Editing a minibinder against a gecko extracellular fatty acid-binding protein-like target

The binder covers a target surface made of hydrophobic strands, a short helical stretch, neighbouring loops and the start of the chain. The target is an extracellular fatty acid-binding protein-like molecule from Gekkota, and the binder is a helical protein of 69 residues. All structures and outcomes here are computed, so real binding may differ.

Target sequence: MKVWLLGLGLALLCSVHAQIECSGNERLIEGTWHVIALASNCDHFLKNKDSMKMVTASLSITGEGKFRVTSNFPTPNGCKKVVMDFQQTENGMYTRTSDMGKETIEIVKSNCKDYAISSVKIERGDKTSTHVVLYSKDREVSQEIAQEFKAVVESKGLTSDQTVFFPPEVACENVE

Starting binder: MTEEEVLKKLKSMYAEAVNGNMDPMDMIFAAYGMMLEFAKKKNPSDDFKEKFEKLMKKYEEYFQKRQNS

Computed backbone of the complex, before any changes:
Amino acid sequence: MKVWLLGLGLALLCSVHAQIECSGNERLIEGTWHVIALASNCDHFLKNKDSMKMVTASLSITGEGKFRVTSNFPTPNGCKKVVMDFQQTENGMYTRTSDMGKETIEIVKSNCKDYAISSVKIERGDKTSTHVVLYSKDREVSQEIAQEFKAVVESKGLTSDQTVFFPPEVACENVE
Amino acid sequence: MTEEEVLKKLKSMYAEAVNGNMDPMDMIFAAYGMMLEFAKKKNPSDDFKEKFEKLMKKYEEYFQKRQNS
């Protein structure tokens, strides 16, 4: 089982675990989502960002407070489908504390239909990482949405040098 | 990167993560970057496949324990 995709699942969690301002329309979040852009201050992100490719995942609601994220991940054995099941354990999904540290997850902006911008902060002792993610059901977004994302990135203390907009080519093209 | 370098890096990151010294998101970024560079290798050795799968099981156990309610 491909555990390292849990980090990418955490990025997708921002669109699912955060109470999206779309209460009462949860079915609208189901479907295929693409990570259009990502900003982060993590060292390996900064090193690898220009070679990274778009991640695509499918989200489905599997029960009350339950959802399933399915994604394709490149492995030495080819592209493999990774399925992660999540259960909502805290309303709001604002802050989670674990042995991995304190996670703060926020949906900063969404139209409740086909795009979302999320922010994730992870605090571990004196170390902090910050991430801003742009998701869309389309493989491209409008210039207006791209500018909204860039504004959120700046508001979280990240720079354009810490940001990547992925080309529309996905890392694993097999969506099935 | 060689098969040995990939395995050594993954083991090092696991050890750092267990000790609280590595950001879990950055661990995924590192693994993703390595897998993209390595994904074109059509015939990884059987030794690599076995060691890789064992190491991924350790990663899975680490994350599952941290995500359980």
């Amino acid at each position: 089982m491909k555990v390292w995709l849990l980090g990418l699942g955490l990025a997708l969690l921002c669109s699912v675990h955060a109470q999206i301002e779309c209460s009462g329309n949860e079915r609208l979040i189901e479907g295929t989502w693409h990570v259009i852009a990502l900003a982060s201050n993590c060292d390996h992100f900064l090193k690898n960002k220009d070679s990274m490719k778009m991640v695509t995942a499918s989200l489905s609601i599997t029960g009350e407070g339950k959802f399933r994220v399915t994604s394709n991940f490149p492995t030495p054995n080819g592209c493999k489908k990774v399925v992660m099941d999540f259960q909502q354990t805290e309303n709001g999904m604002y802050t989670r504390t674990s042995d991995m540290g304190k996670e703060t997850i926020e949906i900063v902006k969404s139209n409740c239909k086909d795009y979302a911008i999320s922010s994730v902060k992870i605090e571990r002792g004196d170390k902090t990482s910050t991430h801003v993610v742009l998701y869309s059901k389309d493989r491209e977004v409008s210039q207006e949405i791209a500018q909204e994302f860039k504004a959120v990135v700046e508001s979280k203390g990240l720079t354009s040098d810490q940001t990547v907009f992925f080309p529309p080519e996905v890392a694993c093209e097999n969506v099935e | 990167m060689t098969e040995e370098e990939v395995l050594k890096k993954l083991k090092s990151m696991y050890a750092e993560a267990v000790n609280g010294n590595m950001d879990p998101m950055d661990m995924i970024f590192a693994a993703y970057g390595m897998m993209l560079e390595f994904a074109k290798k059509k015939n990884p050795s059987d030794d690599f496949k076995e060691k890789f799968e064992k190491l991924m099981k350790k990663y899975e156990e680490y994350f599952q324990k941290r995500q359980n309610s």

Each trial edits the working design, the best one so far, and is compared with it.

Problem 1. Binder R66, in helix 3, rests against target M100. What does R66->K do?

Solution. The variant is expected to be a much stronger binder and becomes the working design. K66 still touches M100, but the binder shifts, bringing its M22 to target H44 and its Q67 to M100. Both side chains are positive, so the gain may come from this repositioning.

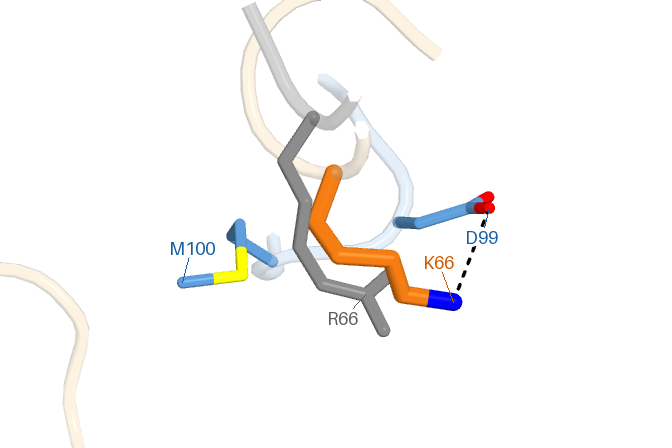
R66->K near target D99 and M100, with the old side chain gray, the new one orange and target residues blue. Dashes in these pictures mark polar contacts in a single prediction; the discussion ignores those that don't recur across predictions.

Problem 2. In binder helix 2, D26 touches target C42 and H44 and hydrogen-bonds to the backbone of D43, H44 and F45, while A30 touches H44. How do D26->E and A30->G fare together?

Solution. The pair ranks worse and is dropped. E26 keeps its packing but loses the backbone bonds, and G30 hardly reaches H44. The lost bonds are a plausible cause, though this trial cannot separate the edits.

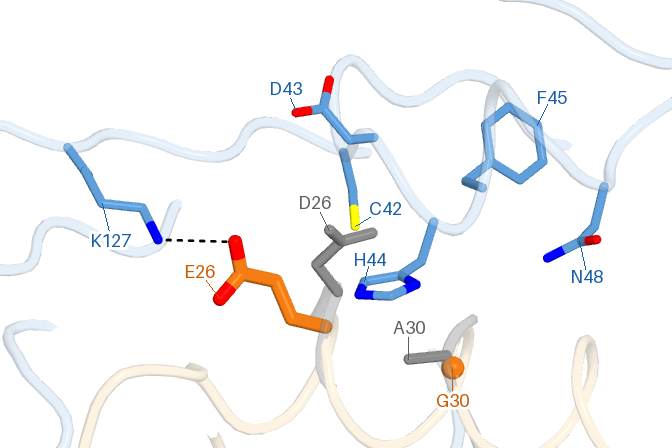
D26->E and A30->G beside target C42, D43, H44, F45 and N48.

Problem 3. Binder N19, in helix 1, has no lasting target contact, and E53, in helix 3, only grazes target M1. What follows from N19->A with E53->K?

Solution. Predicted binding is far worse, and the edits are discarded. The binder can no longer be placed reliably. The sparse original contacts do not explain this.

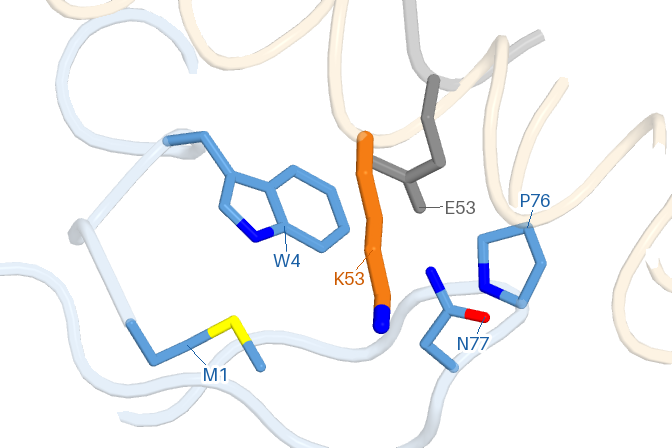
E53->K with target M1, W4, P76 and N77.

Problem 4. Binder loop residue D23 touches target C42 and I122 and hydrogen-bonds to S129, while F38, in helix 2, lies against target P76. What is the effect of D23->E and F38->M?

Solution. The combination is predicted to be very harmful and is not kept. E23 trades its old partners for target K127 and a salt bridge with R124, and M38 scarcely meets P76. The longer acid may overshoot its site, but the lost aromatic packing could also matter.

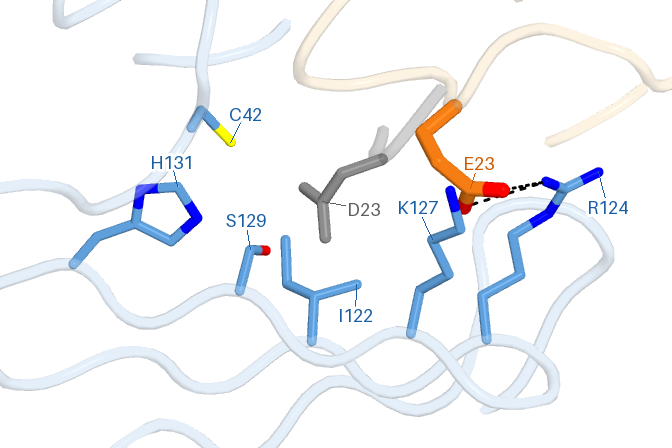
D23->E among target C42, I122, R124, K127, S129 and H131.

Problem 5. In binder helix 2, F29 sits against target L38, C42, H44, F45 and M52, and L36 touches target S51. How does the design respond to F29->Q and L36->E?

Solution. It is expected to be a far weaker binder, so both edits are dropped. No dependable pose emerges. Polar glutamine probably suits the greasy patch around F29 poorly, although the new charge at 36 may contribute.

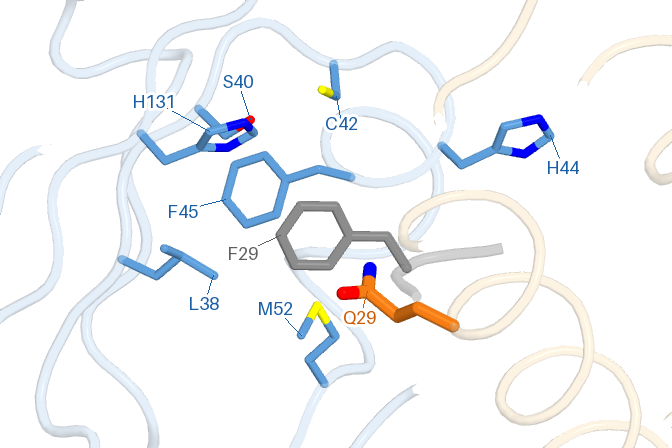
F29->Q with target L38, C42, H44, F45 and M52.

Problem 6. Binder D26 hydrogen-bonds to the target backbone from D43 to F45. What does D26->E do alone?

Solution. This variant is predicted to bind more weakly and is set aside. E26 still touches target C42, but loses the bonds and sits near the like charge of D43. One extra methylene apparently carries the carboxylate out of position.

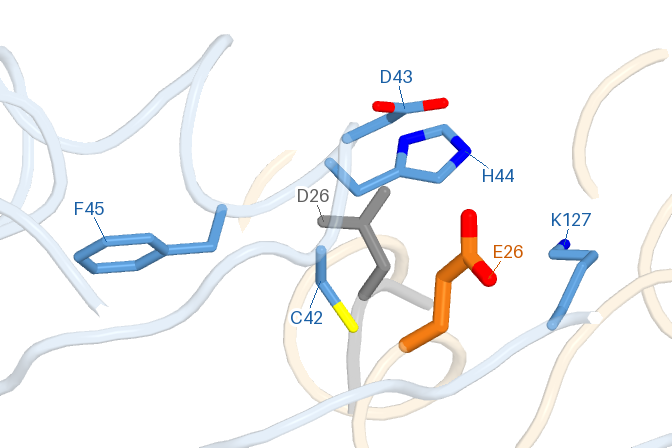
D26->E beside target C42, D43, H44, F45 and K127.

Problem 7. Binder D26 also lies against target C42 and H44. How does a ring fare there, with D26->H?

Solution. The design ranks far worse, and D26 stays. No trustworthy placement is found. Histidine is bulkier and lacks a negative charge, so it probably cannot replace a carboxylate facing backbone NH groups.

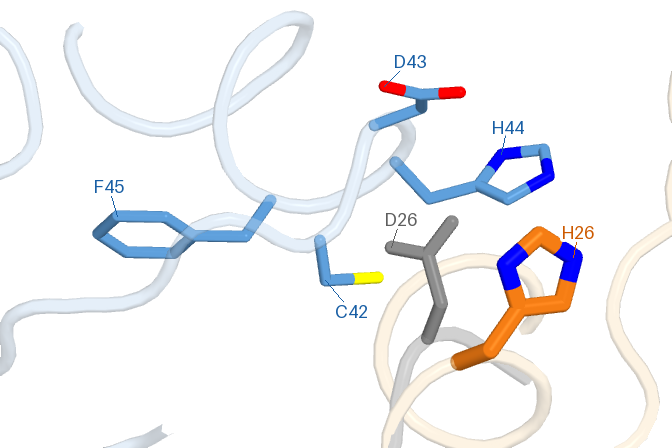
D26->H beside target C42, D43, H44 and F45.

Problem 8. Binder M25, in helix 2, touches target I122 and H131, and its neighbour D26 bonds to the target backbone. What comes of M25->Y with D26->P?

Solution. Much weaker binding is predicted, and neither edit is kept. The pose becomes uncertain. Proline cannot make the aspartate's side-chain bonds and tyrosine may crowd the target strands, but their shares are unknown.

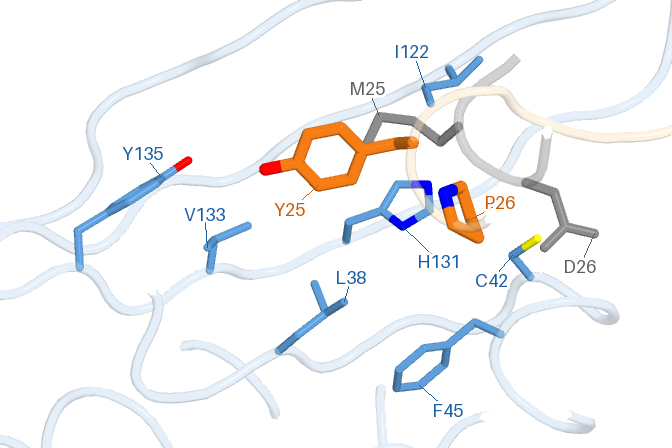
M25->Y and D26->P with target L38, C42, F45, I122 and H131.

Problem 9. Binder D26 both packs and hydrogen-bonds around target H44. What happens with the compact, nonpolar D26->V?

Solution. The edit is predicted to be very harmful and is discarded. The binder finds no convincing position. Valine is near aspartate in size but cannot accept side-chain hydrogen bonds, which suggests that size alone is insufficient.

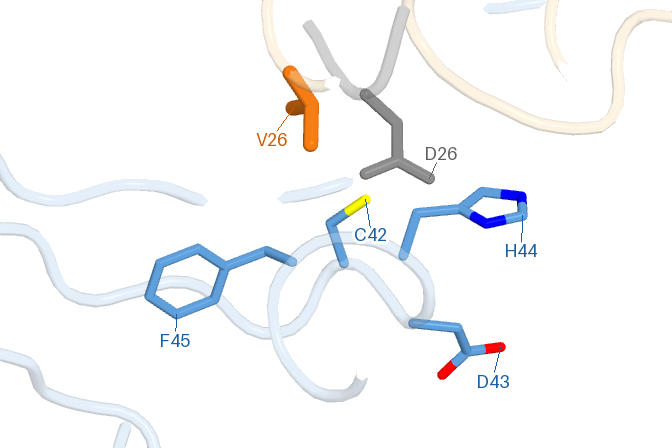
D26->V beside target C42, D43, H44 and F45.

Problem 10. In binder helix 2, A30 touches target H44 and M35 touches target M1. How do A30->G and M35->S fare?

Solution. Together they are predicted to bind much more tightly, giving a new working design. The binder shifts: S35 settles against target T75 and P76, and G30 just brushes H44 and N48. Binder M13 and E16 now reach H44, though E16 nears the like charge of D43, and binder D26 loses its bond to the D43 backbone. Smaller side chains may let the helix seat better, but neither edit can be credited alone.

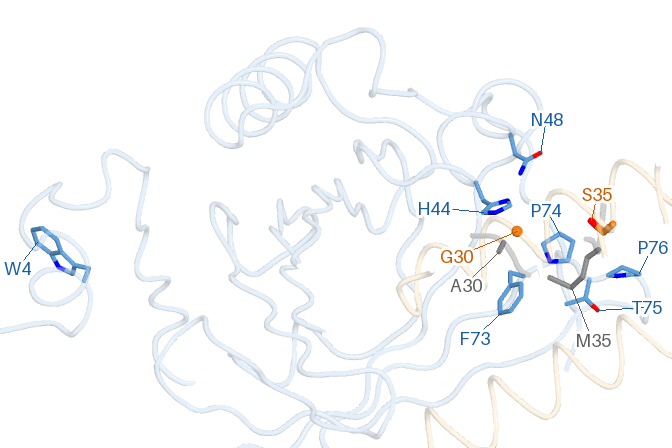
M35->S and A30->G with target H44, N48, T75 and P76.

Problem 11. In binder helix 2, M25 lies against target V120, I122 and H131, and G33 grazes target N48. What do M25->F and G33->S do?

Solution. The result ranks far worse and is dropped. F25 keeps the same partners and S33 gains a hydrogen bond to N48, but the pose moves, breaking bonds from binder N21 to target K127 and binder D23 to target H131. Added bulk at either site may be responsible.

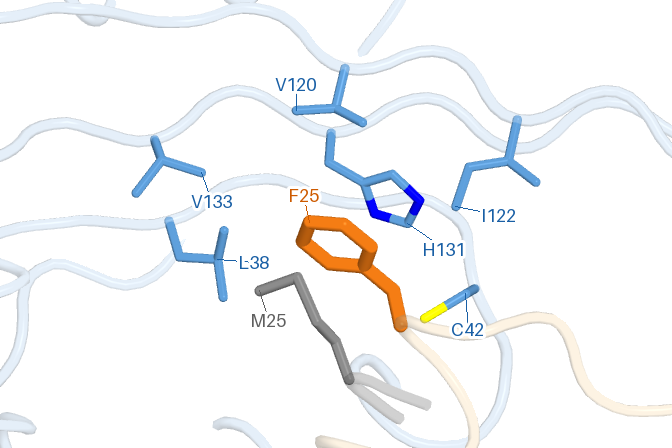
M25->F among target L38, V120, I122, H131 and V133.

Problem 12. Binder loop residue N21 hydrogen-bonds to target K127, while K66 touches target D99 and M100 and shares a backbone-to-backbone bond with D99. What is the effect of N21->W and K66->H?

Solution. A much weaker binder is expected, so the working design stands. W21 loses the bond to K127, while H66 keeps both neighbours and bonds to D99 in a different way. The lost loop bond or the reduced positive charge near D99 could be to blame.

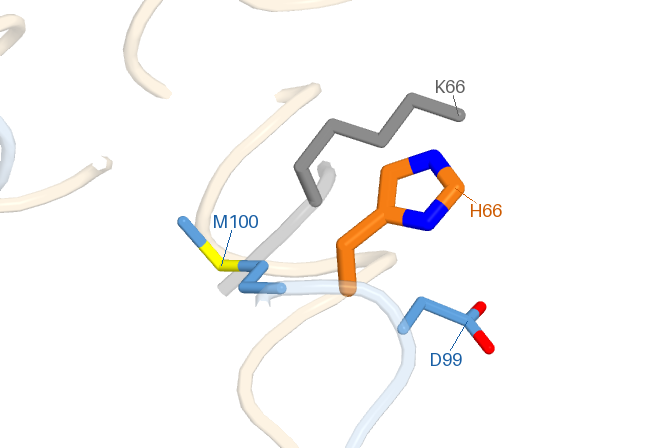
K66->H beside target D99 and M100.

Problem 13. Binder S35 lies against target T75 and P76. What does S35->I do?

Solution. The design is predicted to bind far worse, and S35 stays. I35 leaves that loop and merely grazes target L6 as the binder shifts. Methionine here also missed the loop in the preceding working design, so a close approach seems to need a small side chain.

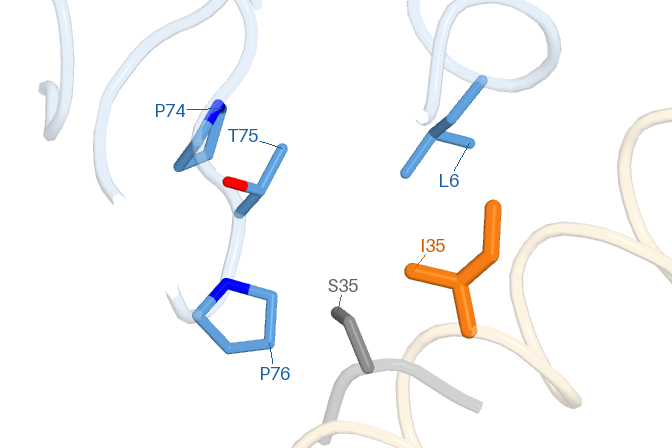
S35->I with target L6, P74, T75 and P76.

Problem 14. Binder F63, in helix 3, rests on target V82. How does F63->M fare?

Solution. It ranks far worse and is not carried forward. M63 holds no consistent target contact and the pose moves. A flexible chain may be a poor substitute for the ring's broad face.

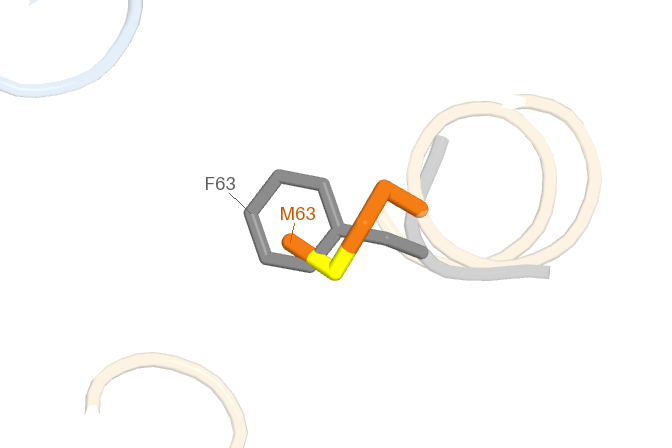
The binder's F63->M edit, with no target residue near enough to be drawn.

Problem 15. Binder D23 touches target I122 and hydrogen-bonds to S129 and H131. Binder Y32, in helix 2, touches target M52 and P74 and bonds to the K53 backbone. What follows from D23->T with Y32->W?

Solution. Predicted binding is weaker, and the pair is dropped. W32 spreads onto target V55, F73 and A171, and T23 touches I122 and K127, but both positions lose their hydrogen bonds. The wider packing apparently fails to compensate, though neither edit is tested alone.

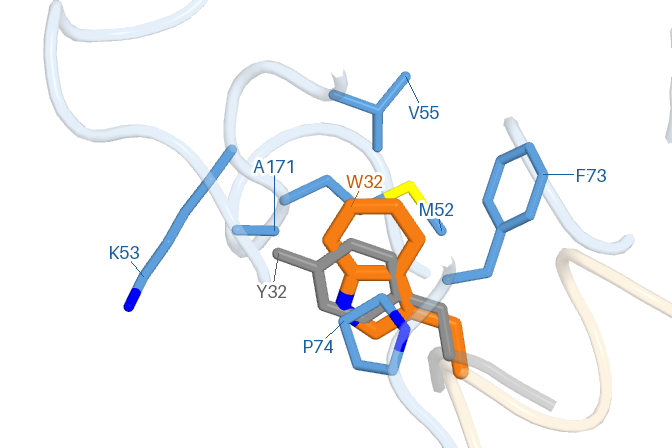
Y32->W among target M52, K53, V55, F73, P74 and A171.

Problem 16. Binder F63 meets target V82 on a strand. What does the branched alternative F63->I do?

Solution. This edit is predicted to be very harmful and is discarded. Like methionine, isoleucine keeps no stable target contact. Hydrophobicity alone seems insufficient without the ring's shape and reach.

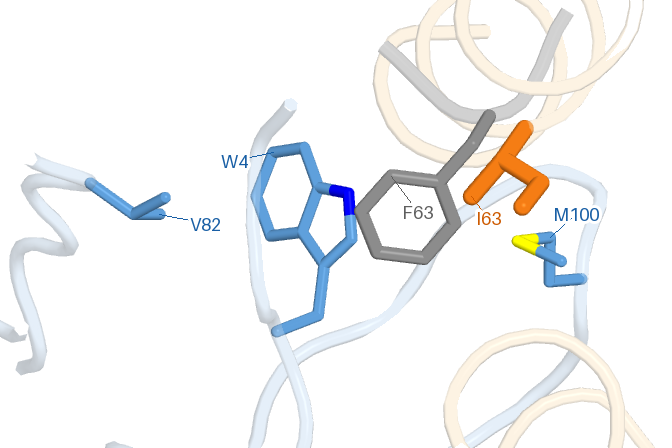
F63->I with target W4, V82 and M100.

The best design overall comes from trial 10 and carries R66->K, A30->G and M35->S. It ranks far better than the start, and its modelled interface is confident.

Final binder: MTEEEVLKKLKSMYAEAVNGNMDPMDMIFGAYGMSLEFAKKKNPSDDFKEKFEKLMKKYEEYFQKKQNS

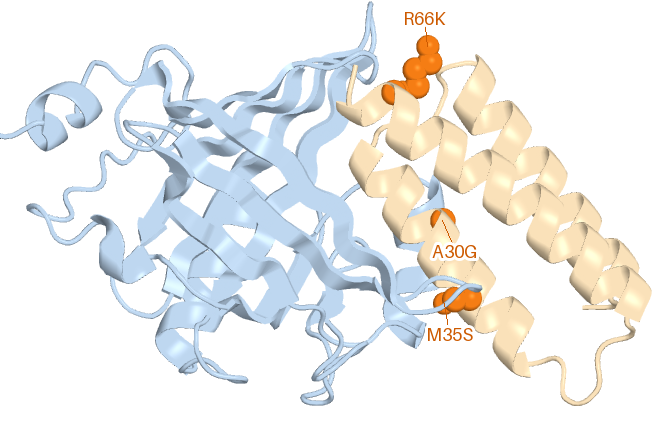
The final complex, with the target pale blue, the binder pale orange and the side chains that differ from the start as orange spheres.

The predictions favor a binder anchored by helix 2 and the loop before it. The clearest preferences are aspartate at binder position 26 for the target backbone at H44 and F45, small serine at 35 against target T75 and P76, phenylalanine at 63 on target V82, and lysine over arginine at 66 beside target D99 and M100.

Paired edits give less certain support for other binder residues: F29 on target L38, F45 and M52, flexible M25 on V120 and I122, and glycine at 30 and 33 near N48. They also favor keeping the hydrogen bonds from binder N21 to target K127, D23 to S129 and H131, and Y32 to the K53 backbone.

The predictions argue against lengthening or removing the acid at binder position 26, adding bulk at 35, losing the ring at 63, and trading well-placed hydrogen bonds for wider packing.